# Changing an antibody Fv against a DinB-like protein

The surface this antibody covered was mostly helical, with a rim of loops. It mixed polar and charged side chains with exposed leucines and aromatic rings. It belongs to a DinB-like domain-containing protein from Bacteroidota, and the sequence used may be just one domain of that protein.

Target: MNKNEIITNLNTEHSAFWDTAIHLPNVNLSINGKWSVTQNVEHINIALSRVNNYLALPKSTIKSNFGLSERASTSNETVIKMFKNALKNGAKAMGLFIPELDLNANIDVLVNQGKGLLEELISNLQNWSEEEFEIYNCPHPVLGKFTVREILYFTIYHVQHHNETIKKMM

Starting design: VH: QVQLVQSGAEVKKPGSSVKVSCKTSGGNIDKIWINWVRQAPGQGPEWMGRVYLSHGFKNYAQKFQGRITITADKSTSTAYMELSSLTSEDTAIYYCARQDQVNGDGAFDYWGQGTLVTVSS VL: QSVLTQPPSASGTPGQRVTISCSGSSSNTGVHLINWYQHLPGTAPKLLMSSDGKRSSGVPARFSGSKSGTSASLAISGLRSEDEADYYCASRDFFSLTAVFGGGTKLTVL

In silico complex, binder last:
């Protein structure tokens, strides 16, 4: 996918997720240690915020800390397979990606925060060329070094995955 | 010119809560964080958490999770920090500090004047 | 307790160069952005230097920052009596979005 296609898919898939979340009942209910609807939304917000932190770094800082990619980006389908394989092998959200349980969380507030974070992400992408998506490494805490394009593929699928998770709560 | 103006000093009893305000002016509020940092006597500064002023997304230091609430009111360009279950160890000067998300380096470029919170019986 | 280590004090005479070190307690200092702050007691802290070595507005050119491996340093050349203050380094953990401060260095100008 090129930059415009990535932006379109980011908007489509997050909007679908938020639309699902605001129409579910009992959004703060957590059963058998599984995350509630509001915890799933907060987890996506945490993930978006971390992508924004990376995209805002000076390119020279990225190069010195993470290096340049020596390969082309893999396909969107390959990134999805890597994530599914990690889940099969017991990968779970780590540390600061784990949302807090809050029985009084307001779903509309959390969704509004998510919308702002995605708007920021898309704004940050205006400072990134198609070529730069292939050049710079972005570390993923579970999946290893990705290109920026691959991190964006992951970000699109990650919200789809959590949308399917909360749909099972209907 | 960017300014951060905090609410006045407070004296609190153990077990109570405090809410400190931080009003920002003289800048674009759309892409900024307000951070909260405290400094107890004889100690270095300690980061507590932050809030994105425009939409209220926040994250907290682990130490304060469960006792801290940070909020934003975009219409007044004001952030709030509330700390509950106070003890004498919470006696400190509490600062708010501005972070421009666009810069990307995480620097706190402007600070409030500080709010002294004294917790005593 | 601070995870960034600074010497508790430093000193120099007017006109000298002084260097204040800052180091992380973990191997993750290479993914952290180090900023420097000057603090005069009774006032708000002031940003001196961002992690890219950029001085904040109004900071004299005699202040400079550098990073080498897991360490960062603030250098003050042409030391002046007005430079007597507490100096803090701070870093952002790239993944956690948290910020941490060093314990501070009290600079005395003799």
């Amino acid at each position: 996918m090129n930059k415009n296609e990535i932006i379109t898919n980011l908007n489509t898939e997050h909007s679908a997720f938020w639309d699902t979340a605001i129409h579910l009942p009992n959004v703060n209910l957590s059963i058998n240690g599984k995350w509630s609807v509001t915890q799933n939304v907060e987890h996506i917000n945490i993930a978006l915020s971390r992508v924004n932190n990376y995209l805002a770094l000076p390119k020279s800082t990225i190069k010195s800390n993470f290096g340049l990619s020596e390969r082309a980006s893999t396909s969107n389908e390959t990134v999805i397979k890597m994530f599914k394989n990690a889940l099969k092998n017991g990968a779970k959200a780590m540390g600061l990606f784990i949302p807090e349980l809050d029985l009084n969380a307001n779903i509309d507030v959390l969704v509004n925060q998510g919308k702002g974070l995605l708007e920021e992400l898309i704004s940050n992408l205006q400072n990134w060329s198609e070529e730069e998506f292939e050049i710079y490494n972005c570390p993923h805490p579970v999946l290893g070094k990705f290109t920026v394009r691959e991190i964006l593929y992951f970000t699109i699928y990650h919200v789809q995955h959590h949308n399917e998770t909360i749909k099972k709560m209907m | 010119q960017v300014q951060l103006v905090q609410s006045g000093a407070e004296v609190k009893k153990p077990g109570s809560s405090v809410k400190v305000s931080c009003k920002t002016s003289g800048g674009n509020i759309d892409k900024i964080w307000i951070n909260w940092v405290r400094q107890a006597p004889g100690q270095g500064p300690e980061w507590m958490g932050r809030v994105y002023l425009s939409h209220g997304f926040k994250n907290y230091a682990q130490k304060f999770q469960g006792r801290i609430t940070i909020t934003a009111d975009k219409s007044t360009s004001t952030a709030y920090m509330e700390l509950s279950s106070l003890t004498s160890e919470d006696t400190a000067i509490y600062y708010c500090a501005r972070q421009d998300q666009v810069n990307g380096d995480g620097a706190f470029d402007y600070w409030g004047q500080g709010t002294l919170v004294t917790v005593s019986s | 307790q601070s995870v960034l280590t600074q010497p508790p004090s430093a000193s120099g005479t007017p006109g000298q160069r002084v260097t204040i070190s800052c180091s992380g307690s973990s191997s993750n200092t290479g993914v952290h952005l180090i900023n420097w702050y000057q603090h005069l007691p009774g006032t708000a802290p002031k940003l001196l230097m961002s992690s890219d070595g950029k001085r904040s507005s109004g900071v004299p050119a005699r202040f400079s920052g550098s990073k080498s491996g897991t360490s960062a340093s603030l250098a003050i050349s042409g030391l002046r009596s007005e430079d007597e203050a507490d100096y803090y380094c701070a870093s952002r953990d790239f993944f956690s979005l948290t910020a941490v401060f060093g314990g501070g260095t009290k600079l005395t100008v003799l």

All structures and binding effects here are model predictions, and experiments might tell a different story. Residues are numbered sequentially along each chain, not by an antibody scheme. Antibody residues are marked heavy or light, and the rest are the target's.

At the start, heavy CDR-H2 lay across target N45, I46, S49, Q113 and L117, while light CDR-L3 reached N53, Y54, L57 and F66. Each variant was built on, and compared with, the best design so far, called the working design.

## Heavy G56S

Heavy G56S sent computed binding sharply down. The CDR-H2 glycine had hydrogen-bonded to target Q113 through its backbone, and with serine the antibody could not be placed reliably. Glycine allows tight turns that other residues resist, so serine may have strained the loop.

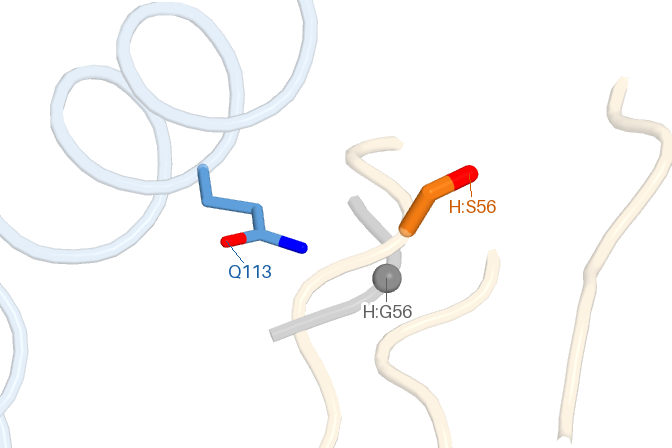
Heavy G56S beside target Q113, with the old side chain gray, the new one orange and target residues blue. In every panel, a dashed line is a polar contact in that particular model; some don't hold up in repeat predictions, and the text doesn't count them.

## Heavy Y52W

Heavy Y52W was predicted to destabilize the complex greatly. The tyrosine, also in CDR-H2, had only grazed target E120, and the variant's position was uncertain. Tryptophan is bulkier and lacks the hydroxyl, and either difference could have mattered beside a carboxylate.

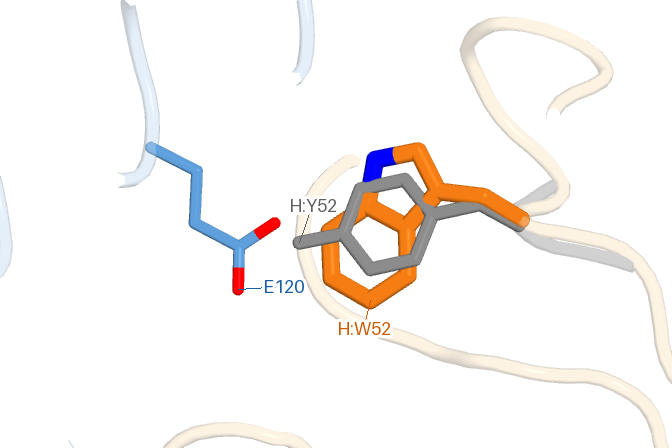
Heavy Y52W near target E120, overlaid on the working design's pose.

## Heavy K31R + Y52W

With heavy K31R + Y52W, predicted affinity fell steeply. The CDR-H1 lysine had hydrogen-bonded to target S123, but neither new residue could be assigned dependable contacts. Since heavy Y52W had done similar damage alone, this said little about arginine.

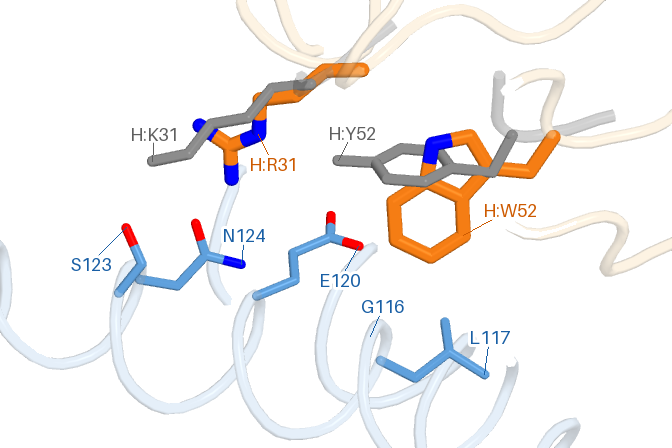
Heavy K31R + Y52W with target G116, L117, E120, S123 and N124.

## Light L33F + F95V

Light L33F + F95V scored far below the working design. The CDR-L1 leucine had rested against target L57 and T61, and the CDR-L3 phenylalanine against P139. One nonpolar side chain grew while the other shrank, and no clear binding arrangement emerged. Either change could have been responsible.

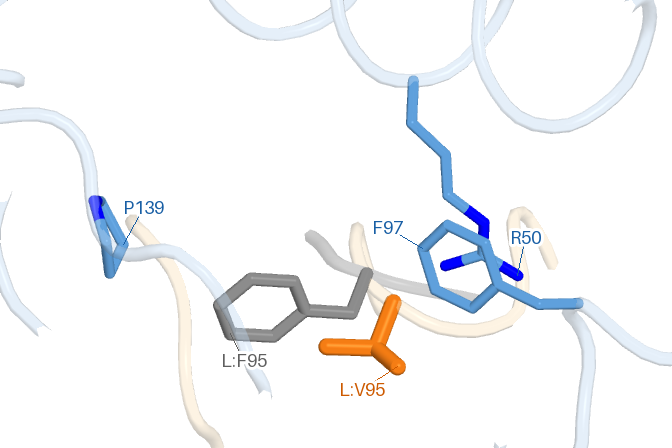
Light F95V with target R50, F97 and P139, overlaid on the working design's pose.

## Heavy G104W + light L33M

Computed binding went a long way down with heavy G104W + light L33M. The CDR-H3 glycine had skimmed target A56 and L57, near the leucine's contacts with L57 and T61. The variant's docking was unresolved. Tryptophan may have crowded this patch, though its effect could not be separated from methionine's.

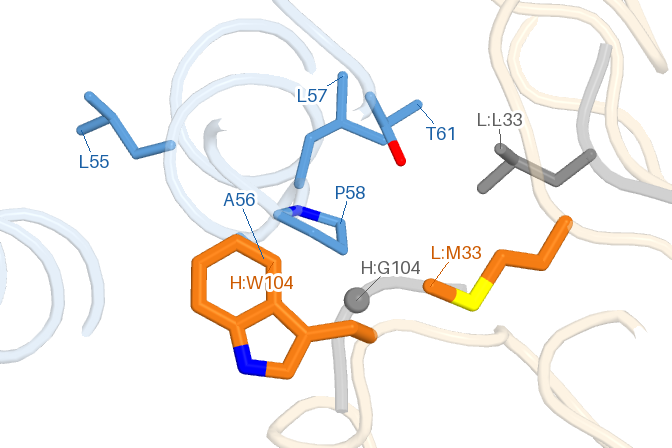
Heavy G104W + light L33M with target L55, A56, L57, P58 and T61.

## Heavy F57H

Predicted affinity dropped heavily with heavy F57H. This CDR-H2 phenylalanine had nestled among target N45, I46, S49, Q113 and L117, whereas histidine left the fit in doubt. A smaller, more polar ring was probably a poor partner for the isoleucine and leucine.

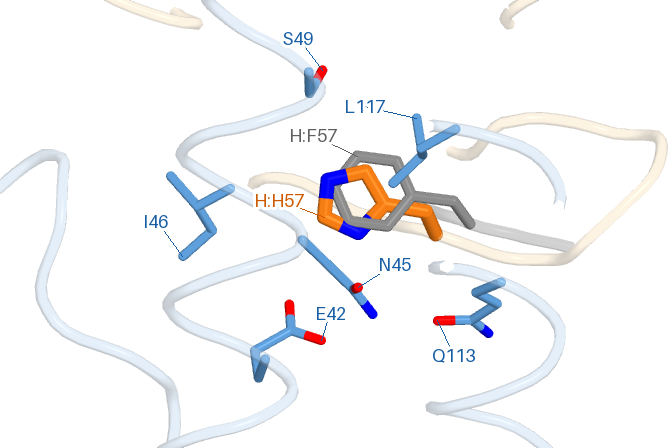
Heavy F57H among target E42, N45, I46, S49, Q113 and L117.

## Heavy D105A

Heavy D105A scored far lower than the working design and gave no trustworthy placement. The CDR-H3 aspartate had made no lasting contact with the target, so the contacts did not explain the loss. It may have helped shape its own loop.

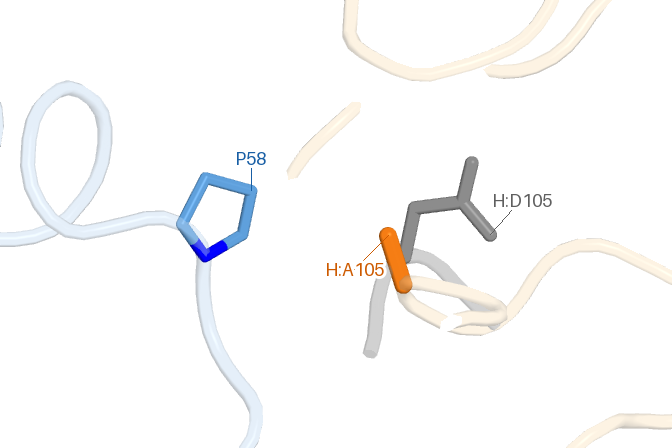
Heavy D105A near target P58, overlaid on the working design's pose.

## Heavy G104V

Heavy G104V was predicted to destabilize the complex severely. Glycine's faint contact with target A56 and L57 gave way to an ill-defined interface. Both valine and tryptophan had now appeared in much weaker-scoring variants, suggesting that this spot lacked room or needed glycine's flexibility.

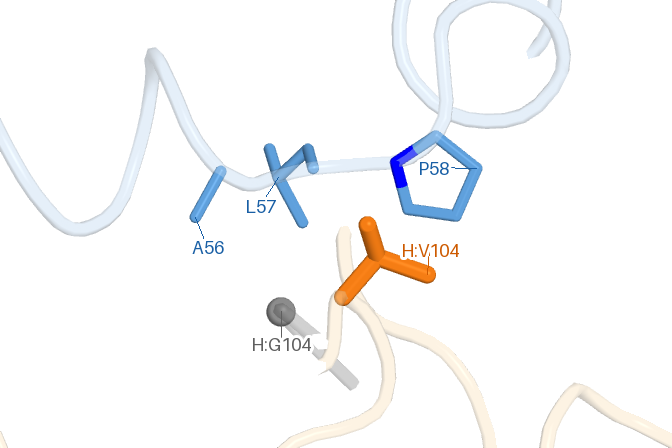
Heavy G104V beside target A56, L57 and P58.

## Heavy F57E

For heavy F57E, computed binding went down by a wide margin, and the antibody's location became unclear. Glutamate put a charge where the ring had covered target I46 and L117. Together with the histidine result, this suggested a site that favored a large nonpolar group.

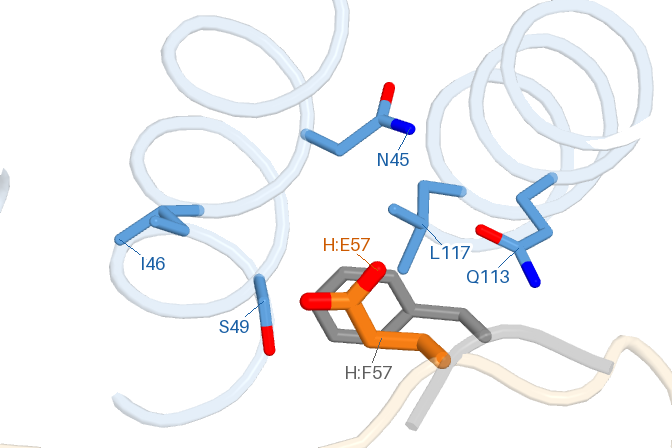
Heavy F57E among target N45, I46, S49, Q113 and L117.

## Heavy Y52T + G56S

Heavy Y52T + G56S lowered predicted affinity drastically. With no reliable model of the complex, neither the glancing contact with target E120 nor the backbone bond to Q113 could be traced. Serine alone had already been costly, leaving threonine's effect unknown.

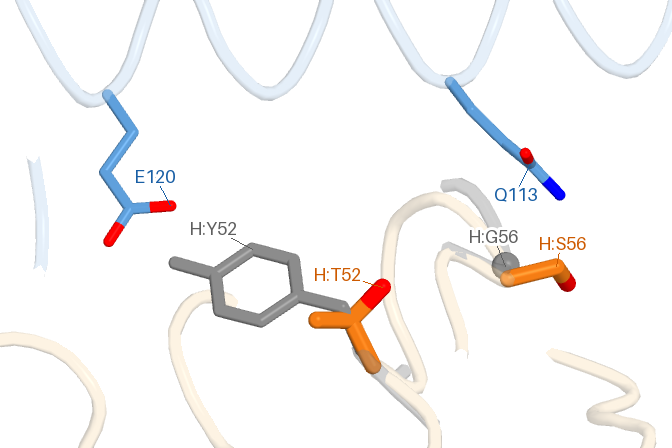
Heavy Y52T + G56S with target Q113 and E120.

## Light V31K

Light V31K scored far beneath the working design, which was still the starting sequence. The CDR-L1 valine had leaned on target F66, while the lysine variant found no well-defined position. A long, charged side chain may have been harder to accommodate against that ring.

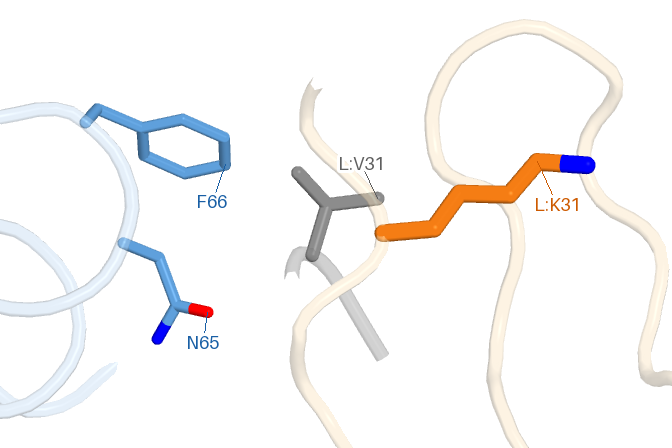
Light V31K beside target N65 and F66.

## Light R92F

Light R92F raised predicted affinity and was carried into the working design. Both arginine and phenylalanine merely brushed target N53, so the contacts offered no explanation. Trading a charge for a ring may have steadied CDR-L3.

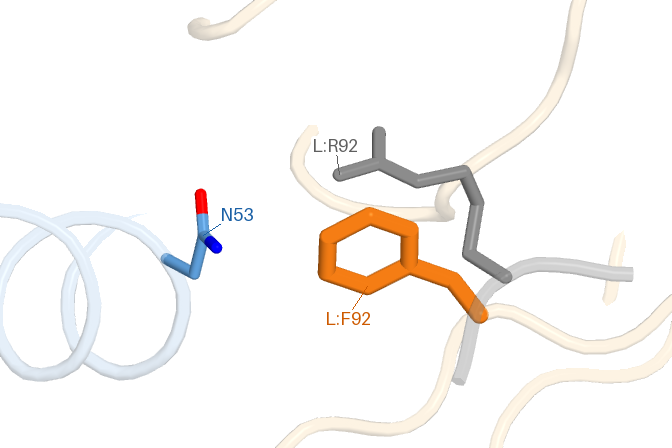
Light R92F near target N53.

## Heavy W33Y

With heavy W33Y, computed binding went up substantially, and the change was kept. The CDR-H1 tryptophan had made only marginal contact with target S49 and N53. Tyrosine hydrogen-bonded to S49, plausibly because its slimmer ring and hydroxyl suited this polar stretch of helix.

Nearby, heavy R50 gained a hydrogen bond to target N53, heavy H55 gained one to E120, and heavy Y52 settled against E120. The benefit may therefore have come partly from a closer fit of the neighboring residues.

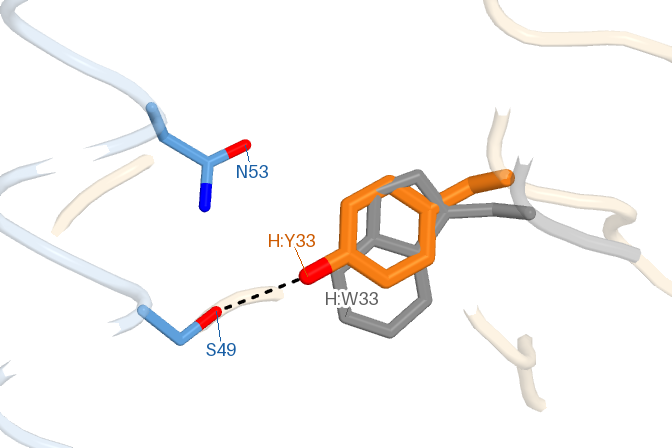
Heavy W33Y with target S49 and N53.

## Heavy K31R + G106H

Heavy K31R + G106H was predicted to stabilize the complex, and both changes joined the working design. Lysine had hydrogen-bonded to target S123. Arginine kept that bond, added one to N124, and lay against E120 in a salt bridge, as its broad, charged tip is well suited to do. In CDR-H3, glycine had lacked a steady partner, while histidine pressed against target N53 and hydrogen-bonded to its backbone.

Heavy H55 and F57 also gained contact with target Q113. In exchange, the bonds from heavy R50 to target N53 and heavy H55 to E120 disappeared, as did light L97's contact with target R50. Neither change was tested alone, so the credit could not be divided.

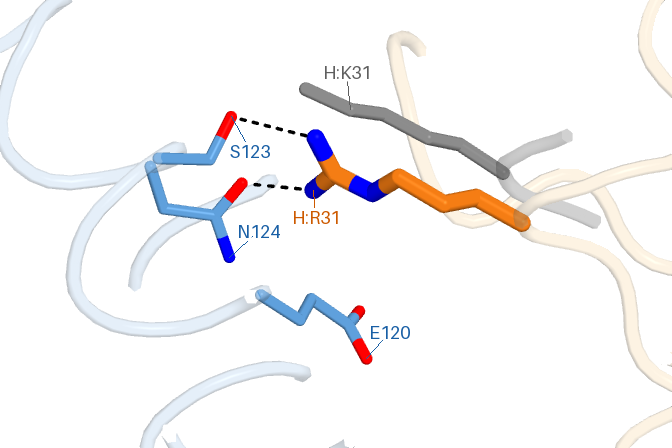
Heavy K31R with target E120, S123 and N124.

## The final design

The best design combined light R92F with heavy W33Y + K31R + G106H. It scored far above the start, and its interface was predicted with confidence.

Final design: VH: QVQLVQSGAEVKKPGSSVKVSCKTSGGNIDRIYINWVRQAPGQGPEWMGRVYLSHGFKNYAQKFQGRITITADKSTSTAYMELSSLTSEDTAIYYCARQDQVNGDHAFDYWGQGTLVTVSS VL: QSVLTQPPSASGTPGQRVTISCSGSSSNTGVHLINWYQHLPGTAPKLLMSSDGKRSSGVPARFSGSKSGTSASLAISGLRSEDEADYYCASFDFFSLTAVFGGGTKLTVL

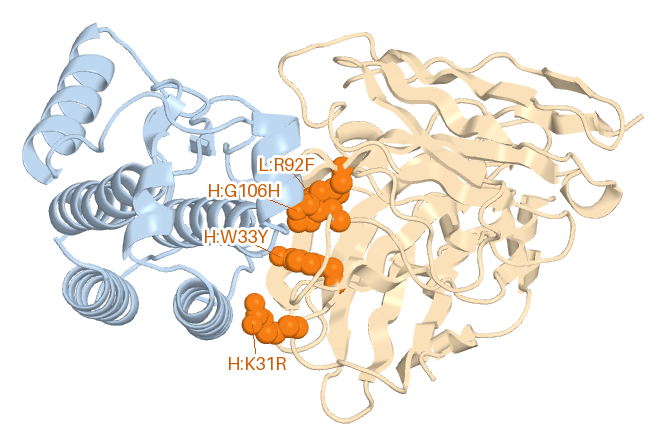
The final complex, with the target pale blue, the binder pale orange and side chains that differ from the start as orange spheres.

## What this target wants from a binder

The predictions favored nonpolar anchors surrounded by well-placed hydrogen bonds. Heavy F57 supplied a nonpolar ring against target I46 and L117, beside heavy H55 and G56, whose backbones bonded to Q113. Light F94, never varied, covered target N53, Y54, L57 and F66, while light F95 met R50, P139 and P141. At the edge, light H32, L33 and K67 gathered around target N65.

For the polar patches, the favored design offered tyrosine at heavy 33 for target S49 and tyrosine at heavy 52 for E120. It paired arginine at heavy 31, reaching E120, S123 and N124, with histidine at heavy 106, reaching N53. Phenylalanine was preferred to arginine at light 92, despite little direct contact.

The predictions argued against polar replacements at heavy 57, tryptophan at heavy 52 and lysine at light 31. They also favored keeping the glycines at heavy 56 and 104 and the aspartate at heavy 105, even though the last two had little or no contact with the target.